Q: What surface of the target does the binder cover?

A: The target is an XRE family transcriptional regulator from Nevskiaceae, possibly just one domain of it. The binder, an antibody Fv, covers a short loop and the helices on either side, a surface that mixes charged side chains with exposed backbone. Nothing here has been made or assayed, so structures and outcomes alike are computed.

Q: The target sequence is: MRDQHPSIFSVGRAIRARREGMKISQEDFAAEIGLDRAYYSHVERGKYNITLVVLFRIAAGLRCEPSELMPPLTELVELPPPMRSRGRRSKAT

The starting binder is: VH: QVQLVQSGAEVKKPGASVKVSCKASGYTFTSLVIHWVRQAPGQRLEWMGWIYPEDGDTKYSQKFQGRVTITRDTSASTAYMELSSLRSEDTAVYYCAGYPVEDGGYEIFPYWGQGTLVTVSS VL: DIQMTQSPSTLSASVGDRVTITCRASQSILLILAWYQQKPGKAPKLLIYDAFILQSGVPSRFSGSGSGTEFTLTISSLQPDDFATYYCQQHRGKYFTFGQGTKVEIK

Modelled complex:
Amino acid sequence: MRDQHPSIFSVGRAIRARREGMKISQEDFAAEIGLDRAYYSHVERGKYNITLVVLFRIAAGLRCEPSELMPPLTELVELPPPMRSRGRRSKAT
Amino acid sequence: QVQLVQSGAEVKKPGASVKVSCKASGYTFTSLVIHWVRQAPGQRLEWMGWIYPEDGDTKYSQKFQGRVTITRDTSASTAYMELSSLRSEDTAVYYCAGYPVEDGGYEIFPYWGQGTLVTVSS
Amino acid sequence: DIQMTQSPSTLSASVGDRVTITCRASQSILLILAWYQQKPGKAPKLLIYDAFILQSGVPSRFSGSGSGTEFTLTISSLQPDDFATYYCQQHRGKYFTFGQGTKVEIK
């Protein structure tokens, strides 16, 4: 079974931190930007590899630049392999 | 992919209740979101509410709050919509519609049931 | 609730015509708008979401535009299969609302 890429988890945490700084619930924030509540909750927990369009919608709702939600290059030094091609490495047996 | 099959047409008298079923297949039922939408003859579509089958959480349109109850039976992969205190203006086709939660980035309805005609007449 | 108003209510057109349908929201819905096609006795069919994005399997003659409070659905060259009723739908906020529909009839 494949774990999420660390970069996706990092984006989810950044989104959550900014939403919490705005003092708005997941439900109210998701509704404001037209996302399913359960879907949005999963995004914050790093469960989905979201599209750029979804990221842009979230960034607009947070009133921040999309780049502010991205991990810095230094955190990407140990880049996860491409998810589809890397998935072949997830278990050595 | 996701298939939604609804119960058959119903004829009811004013003041009665109706319960329409929506059986899902082709996808894990507890990973869907199910909405109910109705359409009176020649009229616009009207959103009634949603349910998350996983935990049974619901939200109702303000118009139907107090008259509508949406439930599910996870063992039967079936959602239900019950509308009480029926009036003649409740005559409509009732649809279930939905999407997998993982597709909830665009809260839209690519999957629809075939519709259930409910006729309320004295 | 956000009210959706479509215009025109009915339009008559010939095969090959360019058809434009307008949908107005009572307050900004950003790009959070979908278009559906419905034929008599059938469930609605999703055409376009996020105002611009064509649903898989929908012909490229359909397109959407607009943002905020004003949106359009365009059929570049009307085909016999396109005579139907079209609805816009918004999903910003806690409630979902549909426009009253635009019926496209053969001239």
């Amino acid at each position: 079974m494949r774990d999420q890429h660390p970069s996706i988890f990092s984006v989810g945490r950044a989104i959550r931190a900014r939403r919490e700084g705005m003092k708005i619930s997941q439900e109210d924030f998701a509704a404001e930007i037209g996302l399913d509540r359960a879907y949005y909750s999963h995004v914050e927990r790093g469960k989905y590899n979201i599209t750029l369009v979804v990221l842009f919608r979230i960034a607009a709702g947070l009133r921040c630049e999309p780049s502010e939600l991205m991990p810095p290059l230094t955190e990407l030094v140990e880049l996860p392999p491409p998810m589809r091609s890397r998935g072949r490495r997830s278990k050595a047996t | 992919q996701v298939q939604l099959v609804q119960s058959g047409a119903e004829v009811k008298k004013p003041g009665a209740s109706v319960k329409v079923s929506c059986k899902a297949s082709g996808y894990t039922f507890t990973s869907l979101v199910i909405h109910w939408v109705r359409q009176a003859p020649g009229q616009r579509l009207e959103w009634m509410g949603w349910i998350y089958p996983e935990d049974g959480d619901t939200k109702y349109s303000q118009k139907f709050q107090g008259r509508v109850t949406i439930t599910r039976d996870t063992s039967a992969s079936t959602a239900y919509m019950e509308l009480s205190s029926l009036r003649s203006e409740d005559t409509a086709v009732y649809y279930c519609a939905g999407y997998p939660v993982e597709d909830g980035g665009y809260e839209i309805f690519p999957y629809w049931g075939q519709g259930t005609l409910v006729t309320v007449s004295s | 609730d956000i009210q959706m108003t479509q215009s025109p209510s009915t339009l008559s057109a010939s095969v090959g015509d360019r058809v434009t349908i307008t949908c107005r929201a009572s307050q900004s819905i950003l790009l959070i708008l979908a278009w559906y096609q419905q034929k008599p006795g059938k469930a609605p069919k999703l055409l376009i979401y996020d105002a611009f994005i064509l649903q898989s399997g929908v012909p490229s003659r359909f397109s959407g535009s607009g943002s905020g409070t004003e949106f359009t659905l365009t059929i570049s060259s009307l085909q016999p299969d396109d005579f139907a009723t079209y609805y816009c739908q918004q999903h910003r906020g806690k409630y979902f609302t549909f426009g009253q529909g635009t019926k496209v009839e053969i001239k």

How are the residues labelled?

A: H: and L: mark the binder's heavy and light chains, and residues without a prefix are the target's. Numbering is sequential along each chain and follows no antibody scheme. Each step is compared with the incumbent, the best design so far.

Q: Would serine in place of L:Lys94 strengthen the grip on the target?

A: No, predicted binding stays roughly where it was, and the lysine is kept. This CDR-L3 residue forms a salt bridge with Asp28, whereas serine only grazes Ala31. The bridge seems dispensable, perhaps because water competes for the charges.

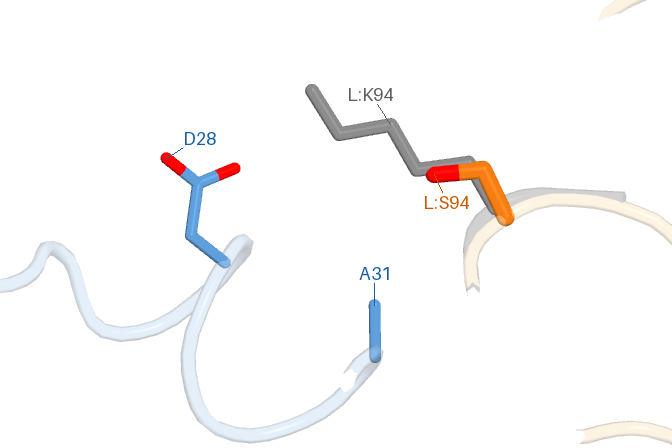
Serine (orange) in place of L:Lys94 (gray), with the target's Asp28 and Ala31 in blue. Only one of the repeated predictions is pictured each time, with dashes for its possible hydrogen bonds; the text follows the consensus of the predictions, so the two can differ.

Q: Take methionine in place of H:Glu102, lysine in place of H:Gly104, valine in place of H:Gly105 and asparagine in place of L:Arg92. Does that variant match, exceed or fall short of the incumbent?

A: It falls far short in predicted binding, with no reliable placement on the target. In the incumbent's CDR-H3, H:Glu102 rests against Tyr48, H:Gly104 makes a backbone hydrogen bond with Asp36, and the H:Gly105 backbone bonds to Arg57. L:Arg92 holds Glu32. All are put at risk together, so no single mutation can be blamed.

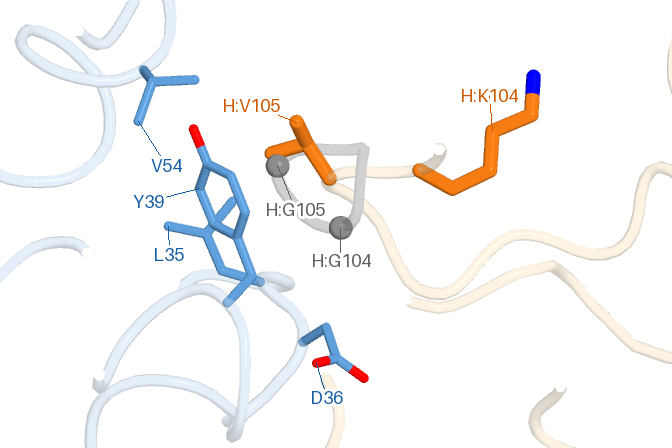
Valine in place of H:Gly105 and lysine in place of H:Gly104, with Leu35, Asp36, Tyr39 and Val54.

Q: Are arginine in place of H:Tyr52, histidine in place of H:Tyr99, methionine in place of H:Gly105 and leucine in place of L:His91 likely to hurt the interaction?

A: Yes, the predicted harm is severe, and the binding mode becomes uncertain. Both original tyrosines hydrogen-bond to Asp36, while L:His91 bonds to the Gly34 backbone and H:Gly105 to Arg57. Disturbing so much around the target's loop may be the cause, but the effects cannot be separated.

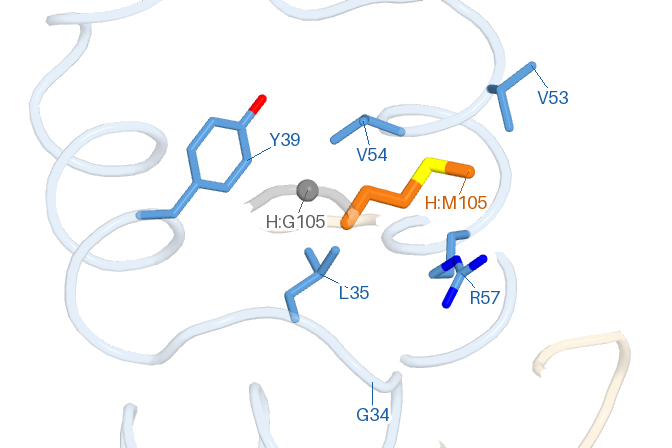
Methionine in place of H:Gly105, with Gly34, Leu35, Tyr39, Val54 and Arg57.

Q: Assume threonine in place of L:Arg92, alone. Is binding predicted to drop?

A: Yes, steeply, and no convincing complex emerges. The CDR-L3 arginine lies against Glu32, pairs with its charge and hydrogen-bonds to its backbone. Threonine is short and neutral, so it probably cannot stand in. The same would apply to the earlier asparagine.

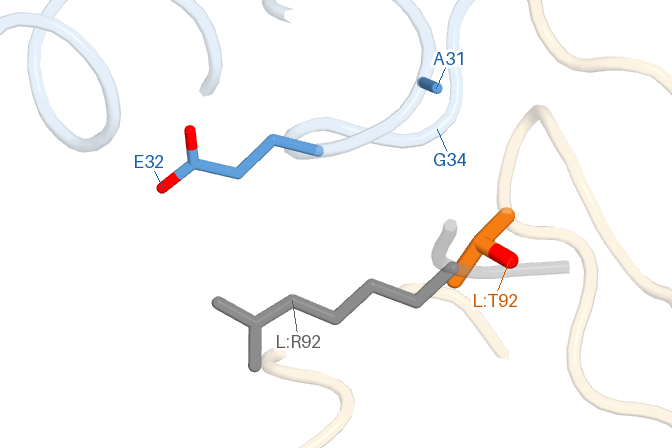
Threonine in place of L:Arg92, with Ala31, Glu32 and Gly34.

Q: With tryptophan in place of H:Asp55, is the complex more or less stable?

A: Much less stable, by prediction, with no dependable pose. This CDR-H2 aspartate has no lasting contact with the target, so lost contacts do not explain the result. It does sit near Arg37, where a bulky neutral ring may suit less well than a small acid.

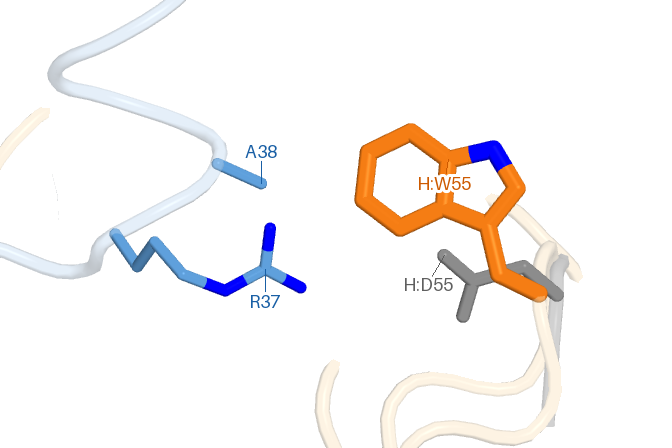
Tryptophan in place of H:Asp55, overlaid on the earlier design's pose, with Arg37 and Ala38.

Q: Would threonine in place of L:Gly93 tighten the grip?

A: No, the modelled grip is far weaker, and the binder's position is unresolved. This CDR-L3 glycine makes a backbone-to-backbone hydrogen bond with Ala31. A branched side chain may obstruct that close approach or disfavor the loop shape it needs.

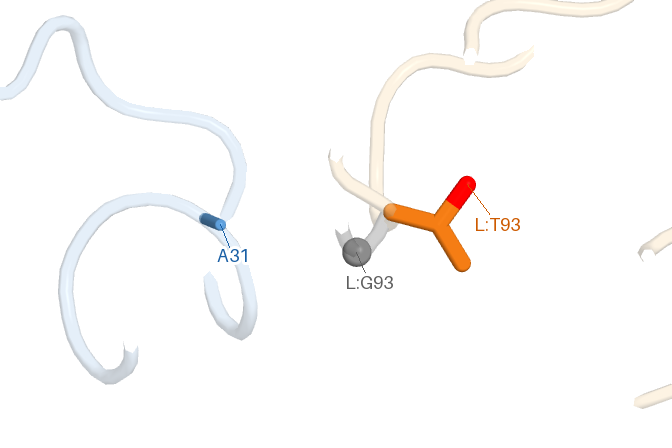
Threonine in place of L:Gly93, with Ala31.

Q: Does asparagine in place of H:Tyr99 match, exceed or fall short of the incumbent's binding?

A: It is predicted to fall well short, with no trustworthy docking. The CDR-H3 tyrosine both presses against Asp36 and hydrogen-bonds to it. Asparagine can donate a hydrogen bond too, but probably lacks the reach, as the earlier histidine might.

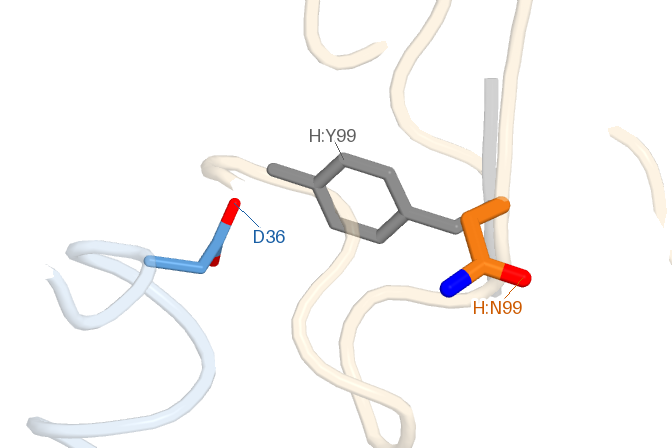
Asparagine in place of H:Tyr99, overlaid on the earlier design's pose, with Asp36.

Q: Is lysine in place of H:Glu107 likely to hurt?

A: No, it is predicted to help, and this variant becomes the incumbent. The CDR-H3 glutamate puts a negative charge right beside Asp36. Lysine removes that pairing and lies along Gly34, Leu35 and Asp36. No salt bridge appears, so the gain plausibly comes from relieved repulsion and broader packing.

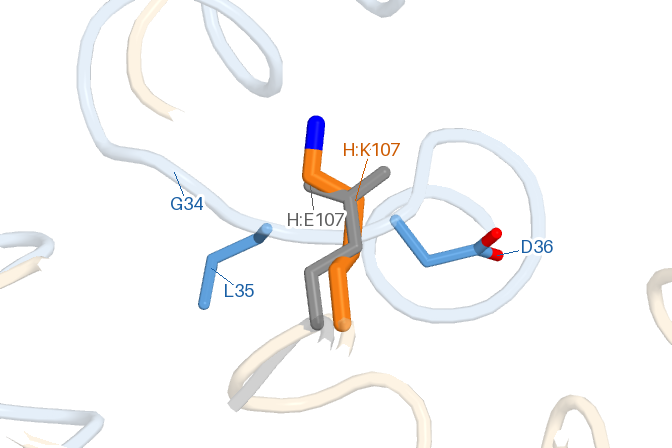
Lysine in place of H:Glu107, with Gly34, Leu35 and Asp36.

Q: Assume tryptophan in place of H:Gly104. Does predicted binding drop?

A: Yes, it is predicted to drop. The glycine's backbone bond with Asp36 is lost, although H:Gly105 picks one up, and the large ring merely brushes Tyr39. The loop may be rearranging around bulk that earns almost no packing.

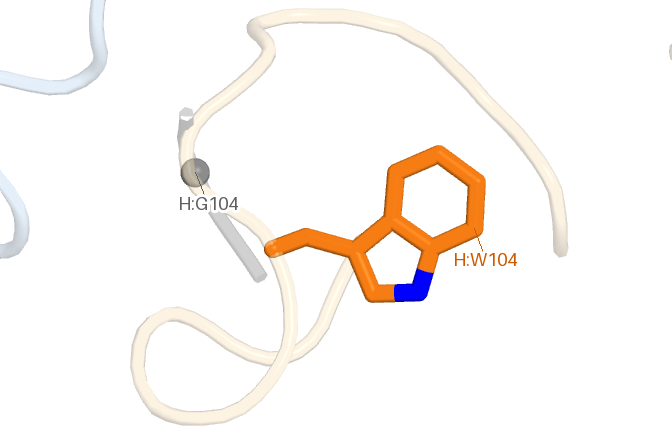
Tryptophan in place of H:Gly104, with the old binder overlaid on the new pose and no target residue near enough to draw.

Q: Does leucine in place of H:Tyr52 make the complex more or less stable?

A: Less stable, in the prediction. This CDR-H2 tyrosine spans Asp36, Arg37 and Ala38, hydrogen-bonding to Asp36 and the Arg37 backbone. Leucine, with neither ring nor hydroxyl, keeps only the Ala38 contact. L:His91 also loses its hold on Gly34, suggesting that the effect spreads across the interface.

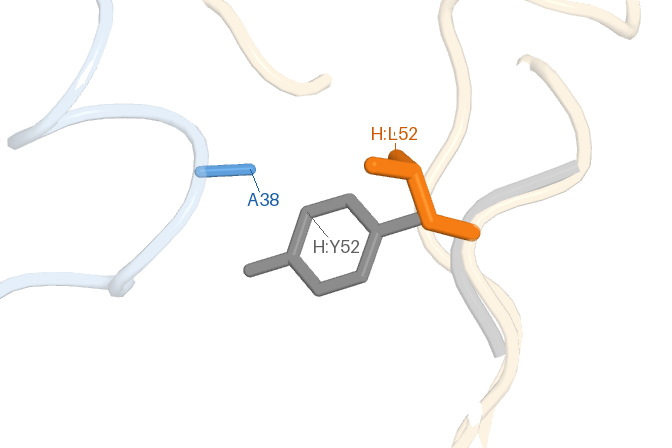
Leucine in place of H:Tyr52, with Ala38, the old binder overlaid on the new pose.

Q: Would tyrosine in place of L:His91 strengthen the grip?

A: Yes, predicted binding strengthens, and the tyrosine joins H:Lys107 in the incumbent. The CDR-L3 histidine sits against Gly34 and bonds to its backbone, while tyrosine only skims Gly34 and Arg57. These contacts do not account for the improvement.

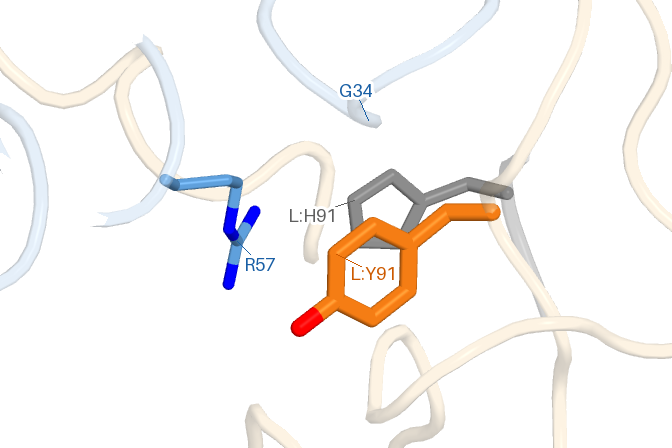
Tyrosine in place of L:His91, with Gly34 and Arg57, the old binder overlaid on the new pose.

Q: Does threonine in place of H:Val33 match, exceed or fall short of that incumbent?

A: It falls short in computed binding. The CDR-H1 valine hardly reaches Asp36, and the similarly sized threonine adds a hydrogen bond to it. However, H:Tyr52 stops packing against Arg37. In this setting, the new bond apparently does not repay the disturbance.

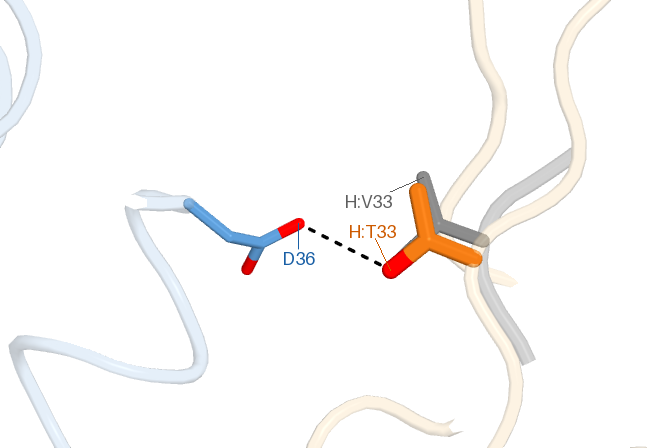
Threonine in place of H:Val33, with Asp36.

Q: Is phenylalanine in place of H:Val33 likely to hurt?

A: Yes, badly, according to the prediction, which finds no credible bound arrangement. Where valine just meets Asp36, a large ring probably crowds the site while offering the carboxylate no hydrogen bond.

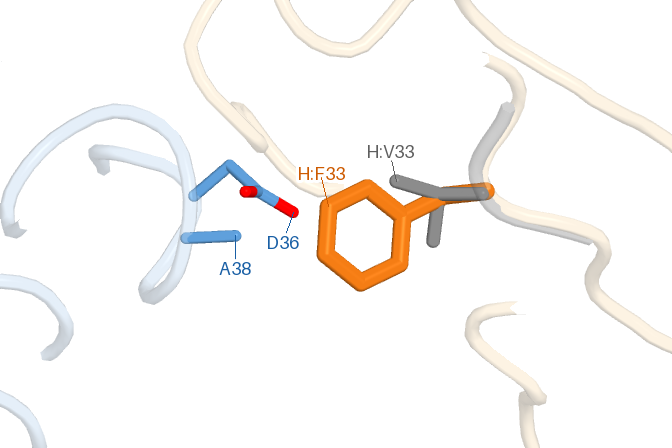
Phenylalanine in place of H:Val33, overlaid on the earlier design's pose, with Asp36 and Ala38.

Q: Assume lysine in place of H:Tyr106. Is binding predicted to drop?

A: No, it is predicted to stay about level, and the incumbent stands. This CDR-H3 tyrosine has only glancing contact with Gly34, Val53 and Arg57, and lysine only with Gly34. There seems to be little to lose here.

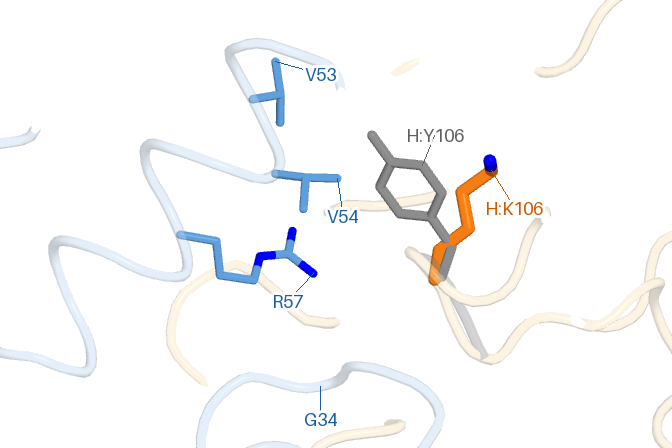
Lysine in place of H:Tyr106, with Gly34, Val53, Val54 and Arg57.

Q: Combine threonine in place of H:Val33, isoleucine in place of H:Tyr106, arginine in place of H:Lys107 and valine in place of H:Ile108. Is the complex more or less stable?

A: More stable, as modelled, and all these mutations carry forward. H:Arg107 keeps the lysine's packing, extends it to Ala31, and hydrogen-bonds to the backbones of Ala31 and Gly34, the latter through its own backbone. H:Thr33 again bonds to Asp36. H:Ile106 touches the target only lightly, and position 108 makes no steady contact before or after.

The binder also shifts. H:Asp55 gains a salt bridge with Arg37 and H:Gly105 a backbone bond with Asp36, while H:Tyr52 lets go of Asp36 and its packing on Arg37, and H:Asp57 comes near the like-charged Glu27. The arginine is a tempting explanation, but no variant isolates it. Threonine's loss on its own suggests that it either depends on its neighbors or is carried by them.

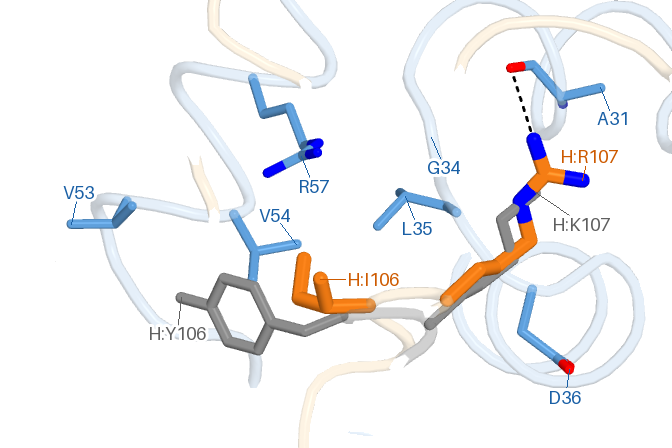
Arginine in place of H:Lys107 and isoleucine in place of H:Tyr106, with Ala31, Gly34, Leu35, Asp36 and Arg57.

Q: Which design is best overall?

A: That last one, with H:Thr33, H:Ile106, H:Arg107, H:Val108 and L:Tyr91. Its predicted binding is far better than the start's, though confidence in the modelled interface is only moderate.

Its sequence is: VH: QVQLVQSGAEVKKPGASVKVSCKASGYTFTSLTIHWVRQAPGQRLEWMGWIYPEDGDTKYSQKFQGRVTITRDTSASTAYMELSSLRSEDTAVYYCAGYPVEDGGIRVFPYWGQGTLVTVSS VL: DIQMTQSPSTLSASVGDRVTITCRASQSILLILAWYQQKPGKAPKLLIYDAFILQSGVPSRFSGSGSGTEFTLTISSLQPDDFATYYCQQYRGKYFTFGQGTKVEIK

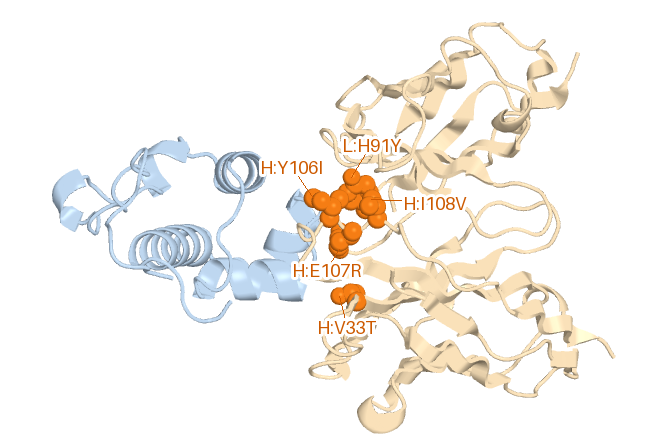
The whole final complex, with the target in pale blue, the binder in pale orange and side chains that differ from the start as orange spheres.

Q: What does this target want from a binder?

A: The predictions favor a close fit around the loop from Gly34 to Asp36, with hydrogen-bond donors for Asp36, notably H:Tyr99, and a long, positive side chain at H:107. They favor L:Arg92 against Glu32, glycine at L:93 to meet the Ala31 backbone, and tyrosine over histidine at L:91 and over leucine at H:52. In the final model, H:Asp55 and H:Asp57 pair with Arg37, L:Asp50 with Arg57 and H:Lys59 with Glu27, though only H:55 is probed among these. L:94 and H:106 appear tolerant.

The predictions disfavor an acid beside Asp36, shorter replacements for H:Tyr99 or L:Arg92, and large rings at H:33, H:55 or H:104. An extra hydrogen bond is no guarantee of better predicted binding, so each mutation is best judged along with what its neighbors gain or lose.